A single glutamate, the only acidic residue in the binding site, sits among hydrophobic side chains on the strands of a YtkA-like domain-containing protein from Alphaproteobacteria. This protein is the target of a 94-residue minibinder that meets it with two helices.

Target sequence: MELDLSTTRPSSFKKFIVSVNSSLTPIAINKIHSWEIRVKTPDGRPVNDATITIIGGMPMHQHGMPTAPRVTKNLGQGRYLLEGMKFSMTGWWELIVQIDAGSFQDNVTFNLMLR

Starting binder: RPEEIVELFKELYEHLREAYDRAEKKGASKSALKAIQRMASDLLDARRDWLNGSNELSVSEEEVRRVLSEVGGYFADPNEFFNAYLRLKELLAQ

Structure prediction before any mutation:
């Protein structure tokens, strides 16, 4: 199985470059923590007016996240503080970051392999 | 069976992503591009609902037909997209 574990990826419609960074390294199961999400245009300009929502789940199971993470702070320069992250099981998770920045709606999937 | 449902959600999404790329290259209107983006977003929301235990598909057949009537020409194979949607709907109804 070849999973792309990159933490910086272009969004699906290529409108953004998105980076994620967990405050908890390594991520422990059942521990609430925060992530920082950085959103830029492809030419490097920060995106400061995004609404960000999260869909997390395990592709091999009908199993979503035990919490509903949300952005609690706009940190400026395209950075957003996402609080309420929690993963309930080890294994393969997909984290889909949905981005609405006015006239553009896009998303990006990050893979996590949690042990 | 969860794997097949996830695979169908991903297949539907990929059709939309490819249709968007094609529409953008062809200079499609903002309205056409937004219709594709909205359907993709609605399918992600439906996947979230399914991951959280709902077997009710919030993207209706009427909505799919409307989107394809507007932007189906940008799909490589709009019939494959529609058939994948129908299969997903069938599996969720079980």
């Amino acid at each position: 199985m070849e999973l792309d574990l990159s933490t910086t990826r272009p969004s699906s419609f290529k409108k953004f470059i998105v980076s994620v960074n967990s405050s908890l390294t390594p991520i422990a199961i059942n521990k609430i923590h925060s992530w920082e999400i950085r959103v830029k245009t492809p030419d490097g300009r920060p995106v400061n007016d995004a609404t960000i929502t999260i869909i997390g789940g395990m592709p091999m199971h009908q199993h979503g996240m035990p919490t509903a993470p949300r952005v609690t702070k706009n940190l400026g320069q395209g950075r957003y503080l996402l609080e309420g992250m929690k993963f309930s099981m080890t294994g393969w998770w997909e984290l889909i970051v949905q981005i609405d920045a006015g006239s553009f709606q896009d998303n990006v999937t990050f893979n996590l392999m949690l042990r | 069976r969860p794997e097949e449902i996830v695979e169908l959600f991903k297949e539907l999404y990929e059709h939309l992503r490819e249709a968007y790329d094609r529409a953008e290259k062809k200079g499609a209107s903002k309205s056409a591009l937004k219709a594709i983006q909205r359907m993709a977003s609605d399918l992600l929301d439906a996947r979230r609902d399914w991951l959280n235990g709902s077997n009710e598909l919030s993207v209706s057949e009427e909505e799919v037909r409307r989107v394809l009537s507007e932007v189906g020409g940008y799909f490589a194979d709009p019939n494959e997209f529609f058939n994948a949607y129908l299969r997903l709907k069938e599996l969720l109804a079980q």

All structures and binding changes here are computed, and only experiments could confirm them. Each candidate makes one replacement in the working design, the best binder so far.

## Glutamate 3

What does E3→A do in the binder's first helix? Predicted binding stays about the same, and the starting design remains in place. Alanine touches target M60 as glutamate does, suggesting that this contact needs no charge.

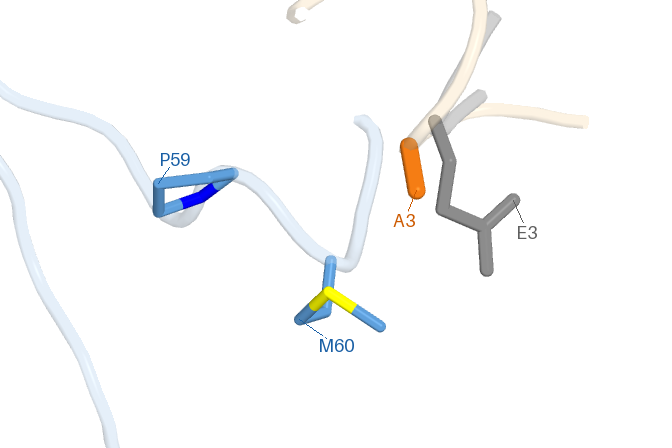
E3→A, with the old side chain in gray, the new one in orange, and target P59 and M60 in blue. Only one of the repeated predictions is pictured each time, with dashes for its possible hydrogen bonds; a bond that most other predictions lack is treated as absent in the text.

## Asparagine 52

Does adding a charge to helix 2 through N52→D matter? The candidate is predicted to bind about as well and is set aside. Asparagine only grazes target G64, and aspartate makes no lasting contact.

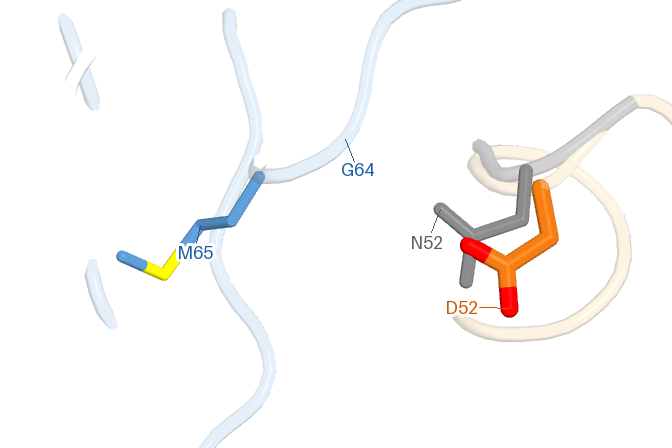
N52→D beside target G64 and M65.

## Arginine 48

How does R48→K, which preserves a positive charge in helix 2, fare? It is predicted to bind much better and becomes the working design. Both side chains rest on target I55, but lysine adds a hydrogen bond to target Q98, perhaps because its shorter reach suits that amide.

Helix 1 also shifts. Binder P2 moves from target H61 to M60, binder E3 moves from target M60 to M1, and binder V6 gains target W92. Binder K10 loses its salt bridge to target E94.

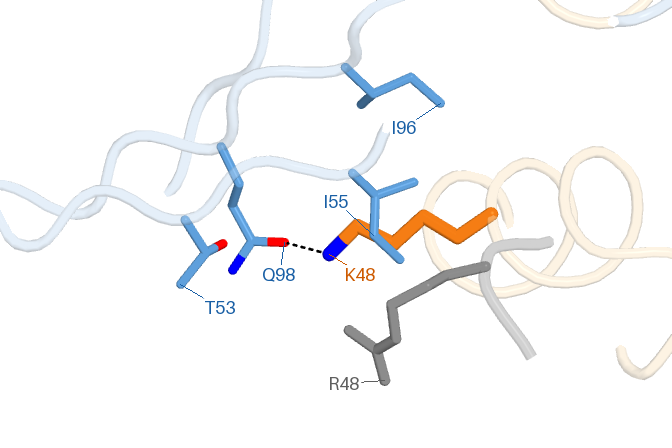
R48→K among target T53, I55, I96 and Q98.

## Proline 2

What follows from P2→N at the start of helix 1? This candidate is predicted to bind much worse and is dropped. Proline lies against target P59 and M60, whereas asparagine hydrogen-bonds to the M60 backbone, and binder V6 loses target W92 and E94. One polar bond apparently cannot replace the nonpolar packing.

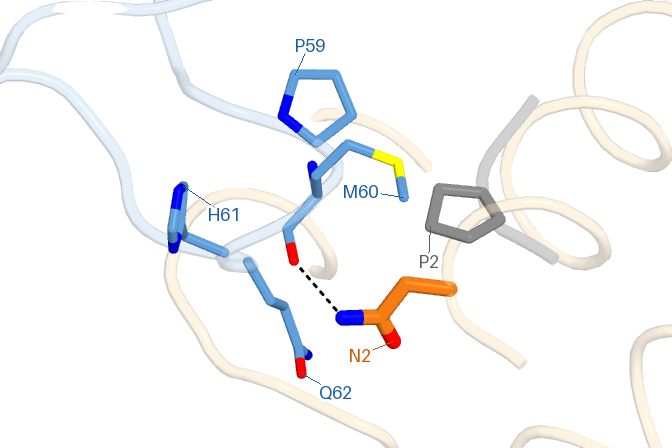
P2→N near target P59, M60, H61 and Q62.

## Leucine 51

How does the target receive a larger side chain in helix 2, L51→F? The binder is predicted to bind much worse, so leucine stays. Leucine touches target G57, P59, E94 and I96, while phenylalanine meets G57, M58 and H63. Its backbone hydrogen bond switches from target H63 to G64, suggesting that the ring forces a different seating.

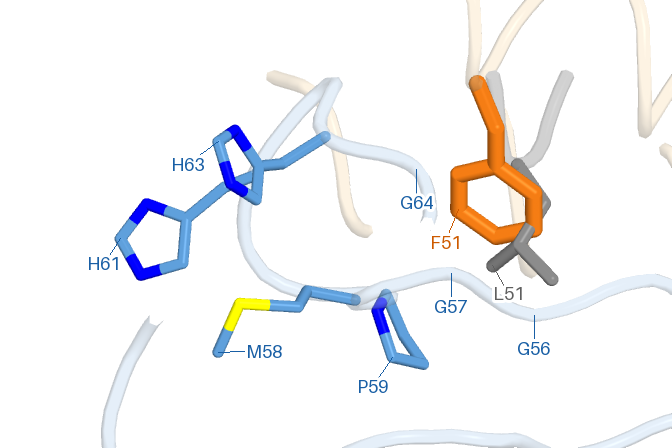
L51→F with target G57, M58, P59, H63 and G64.

## Asparagine 55

What is the effect of N55→S in the loop after helix 2? Serine is predicted to bind much worse and is not kept. Asparagine hydrogen-bonds to target Q62, which serine seems too short to reach. Farther away, binder V6 loses target W92 and E94.

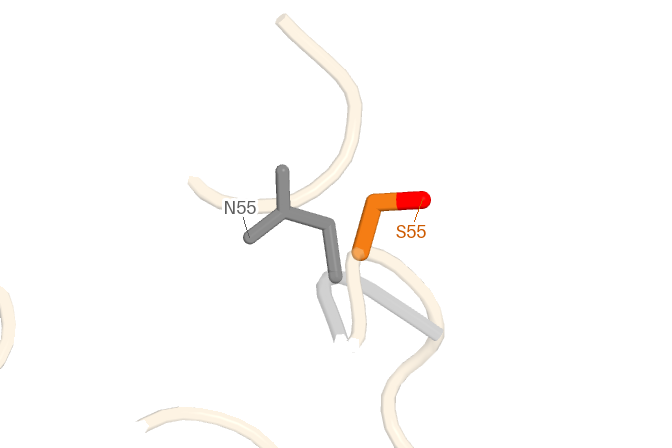
N55→S, with the old binder laid onto the new pose and no target residue close enough to draw.

## Tyrosine 20

Does the smaller ring of Y20→H make a difference in helix 1? Predicted binding hardly moves, and tyrosine stays. Both rings contact target F13 and F104, so either appears adequate for this aromatic patch.

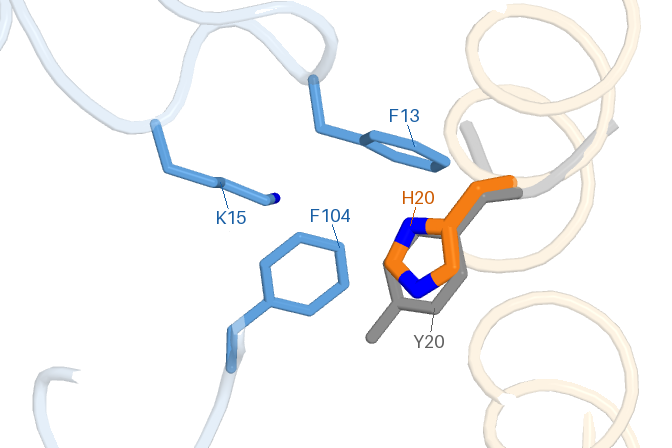
Y20→H beside target F13, K15 and F104.

## Proline 2 again

How does the bulky replacement P2→W compare? It is predicted to bind about equally well, leaving the working design unchanged. Tryptophan keeps target P59 and M60 and adds W92, although binder V6 and L51 lose target E94. Alongside the asparagine result, this suggests that nonpolar surface matters more here than size.

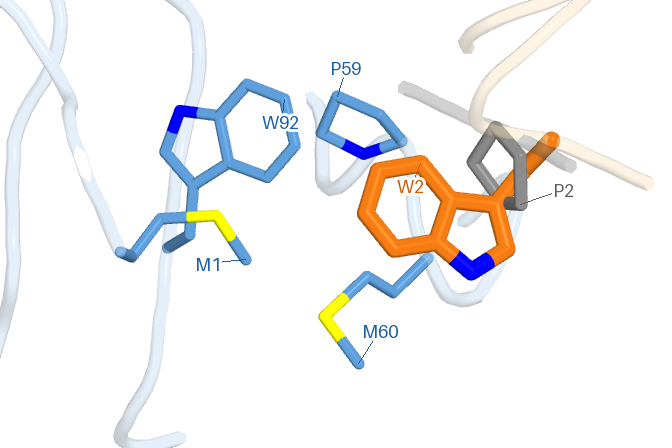
P2→W with target M1, P59, M60 and W92.

## Arginine 47

What happens with R47→K, next to binder K48? The candidate is predicted to bind better and becomes the working design, now carrying both lysines. Lysine preserves arginine's salt bridge to target E94 and its contact with I96, but gives up packing and a hydrogen bond with target T109. Binder E7 gains target M1. The local contacts alone do not explain the improvement.

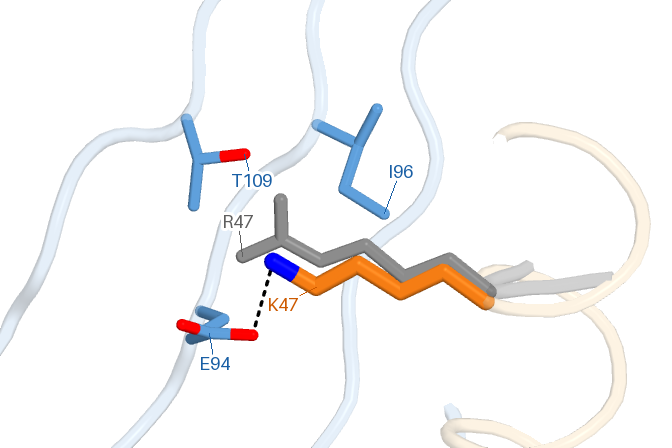
R47→K facing target E94, I96 and T109.

## Leucine 51 again

With both lysines present, how does L51→F fare? Again it is predicted to bind much worse and is dropped. The ring spreads across target I55 through P59 but lacks leucine's contact with I96, and the backbone bond once more moves from target H63 to G64. Fit seems to matter more than the area covered.

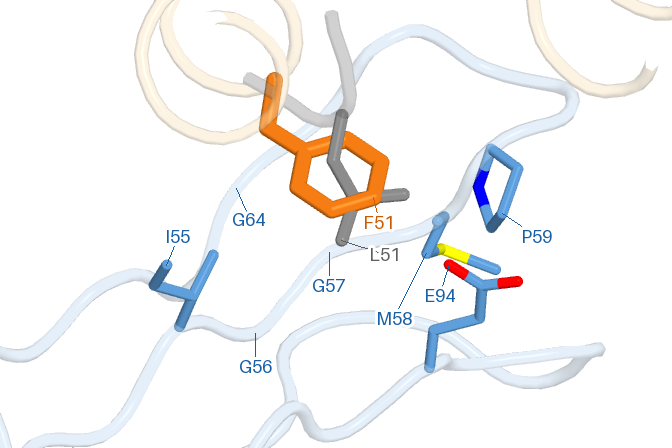
L51→F against target I55 through P59, G64 and E94.

## Valine 6

What does V6→A change in helix 1? The design is predicted to bind worse, so valine remains. Valine's branches touch target P59, W92 and E94, while alanine reaches only W92, probably leaving the space underfilled.

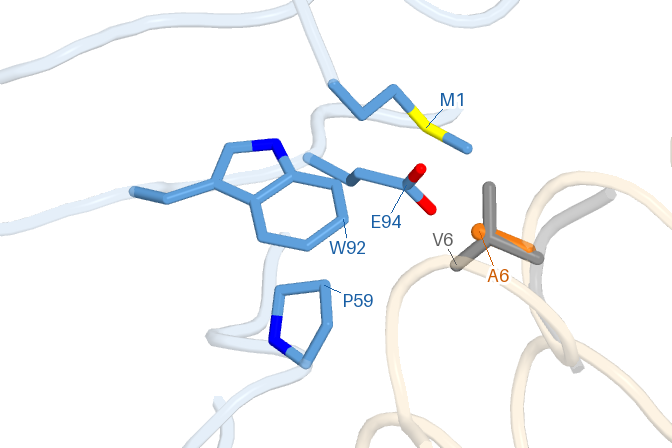
V6→A among target M1, P59, W92 and E94.

## Arginine 38

How does another lysine in helix 2, R38→K, perform? Predicted binding is essentially unchanged, and the replacement is not adopted. Neither side chain holds a steady contact with the target, which likely explains the indifference.

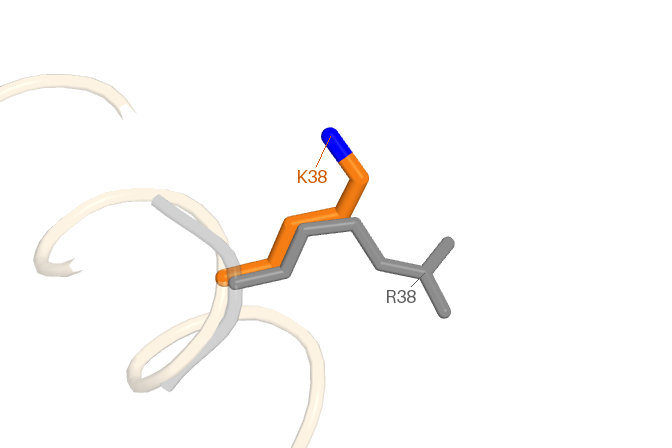
R38→K, with no target residue near enough to show.

## Tyrosine 13

What comes of enlarging a helix 1 ring through Y13→W? It is predicted to bind about the same, and tyrosine stays. Tyrosine leans on target F13, whereas tryptophan merely brushes target S12 and N107. That F13 contact appears dispensable.

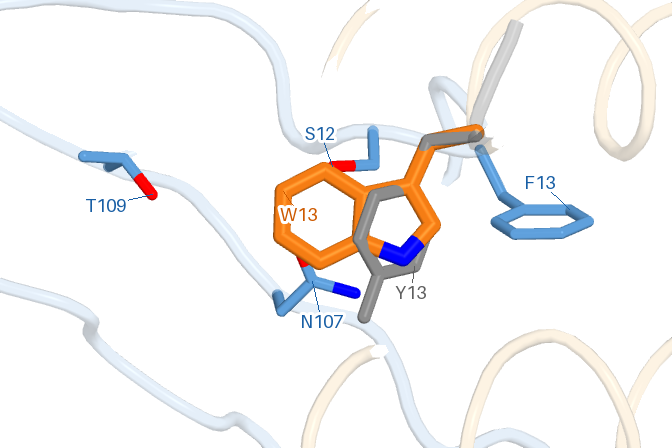
Y13→W near target S12, F13, N107 and T109.

## Valine 6 again

How does the polar replacement V6→N fare? It is predicted to bind much worse and is discarded. Asparagine keeps target P59 and hydrogen-bonds to E94, but loses W92, while binder E3 and E7 lose target M1. Together with alanine, it points to a need for enough nonpolar bulk here.

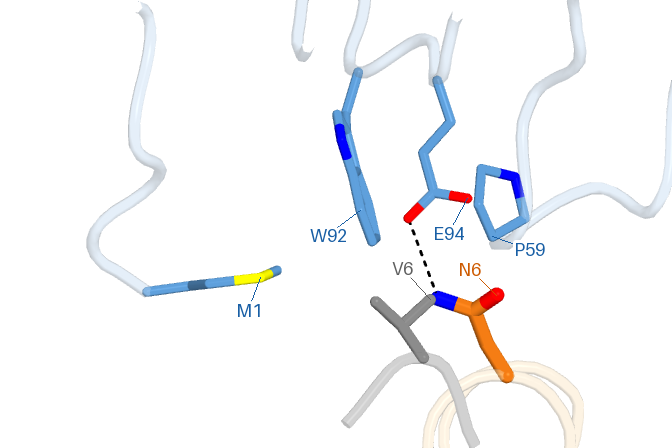
V6→N beside target M1, P59, W92 and E94.

## Tyrosine 13 again

What if Y13→N removes the ring altogether? Predicted binding holds roughly level, and the working design stands. A hydrogen bond to target S12 replaces the packing against F13, so this position seems to accept quite different chemistries.

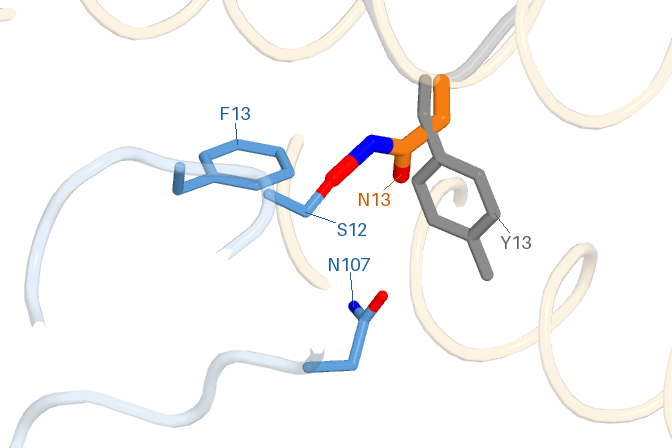
Y13→N with target S12, F13 and N107.

## A charge at position 51

What does L51→E do? The candidate is predicted to bind much worse and is rejected. Its placement on the target is too uncertain to describe new contacts. Plausibly, a carboxylate is costly to bury where leucine meets target G57, P59 and I96.

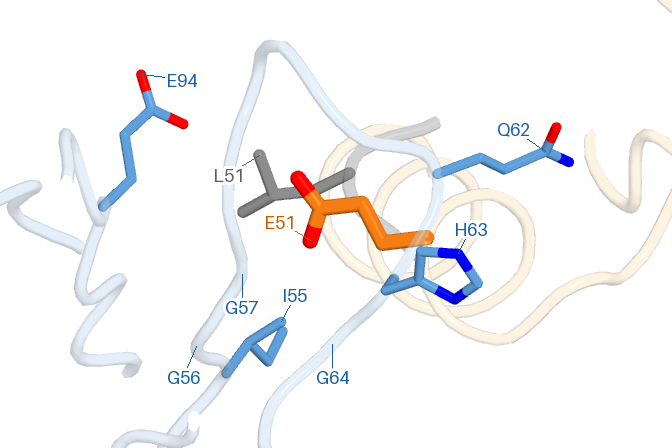
L51→E with target I55, G57, H63, G64 and E94.

## Arginine 17

How does R17→N, which removes a charge from helix 1, turn out? It is predicted to bind much worse, so arginine is retained. Arginine lies along target S12, F13 and K14 despite the like charge on K14, whereas asparagine scarcely reaches them. The long side chain's packing seems to outweigh any repulsion.

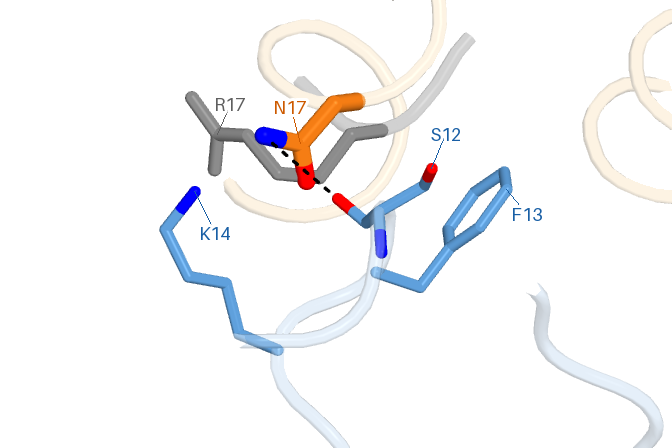
R17→N along target S12, F13 and K14.

## Glutamine 37

What results from the hydrophobic replacement Q37→I in helix 2? The binder is predicted to bind worse, and glutamine stays. Isoleucine keeps glutamine's contact with target F104 and adds F13, so the contacts do not account for the decline.

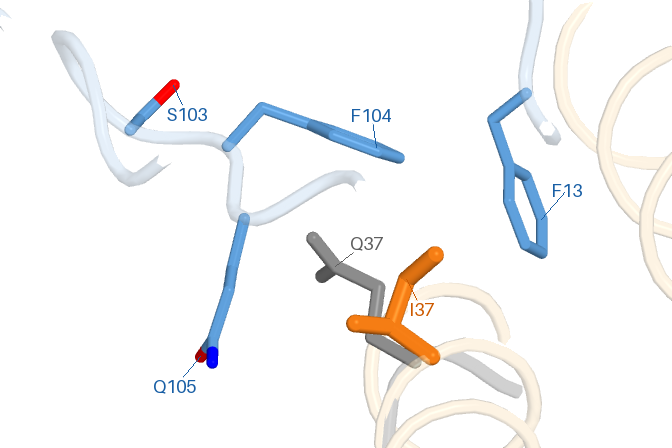
Q37→I near target F13, S103, F104 and Q105.

## What the target favors

The best design carries R47→K + R48→K. It is predicted to bind much better than the start, with a confidently modelled interface.

Final binder: RPEEIVELFKELYEHLREAYDRAEKKGASKSALKAIQRMASDLLDAKKDWLNGSNELSVSEEEVRRVLSEVGGYFADPNEFFNAYLRLKELLAQ

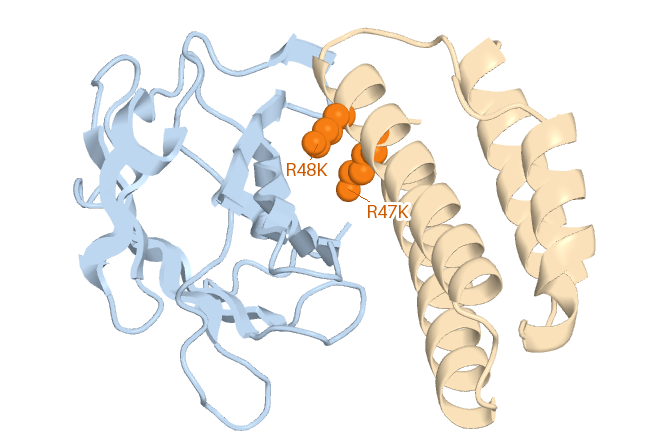
The final complex, with the target in pale blue, the binder in pale orange and the replaced side chains as orange spheres.

On helix 2, the predictions favor lysine at binder position 47, paired with target E94, and at 48, lying on target I55 and I96 while bonding to Q98. They favor leucine at 51 over an aromatic ring or an acid, followed by asparagine at 55 to reach target Q62.

On helix 1, they favor a nonpolar ring at position 2 against target P59 and M60, valine at 6 against target P59 and W92, and a long arginine at 17 along target S12 to K14. Binder positions 3, 13, 20, 38 and 52 tolerate the replacements tried.

The predictions argue against trading nonpolar packing for hydrogen bonds at binder positions 2 and 6, shortening the side chains at 6, 17 and 55, and placing isoleucine at 37.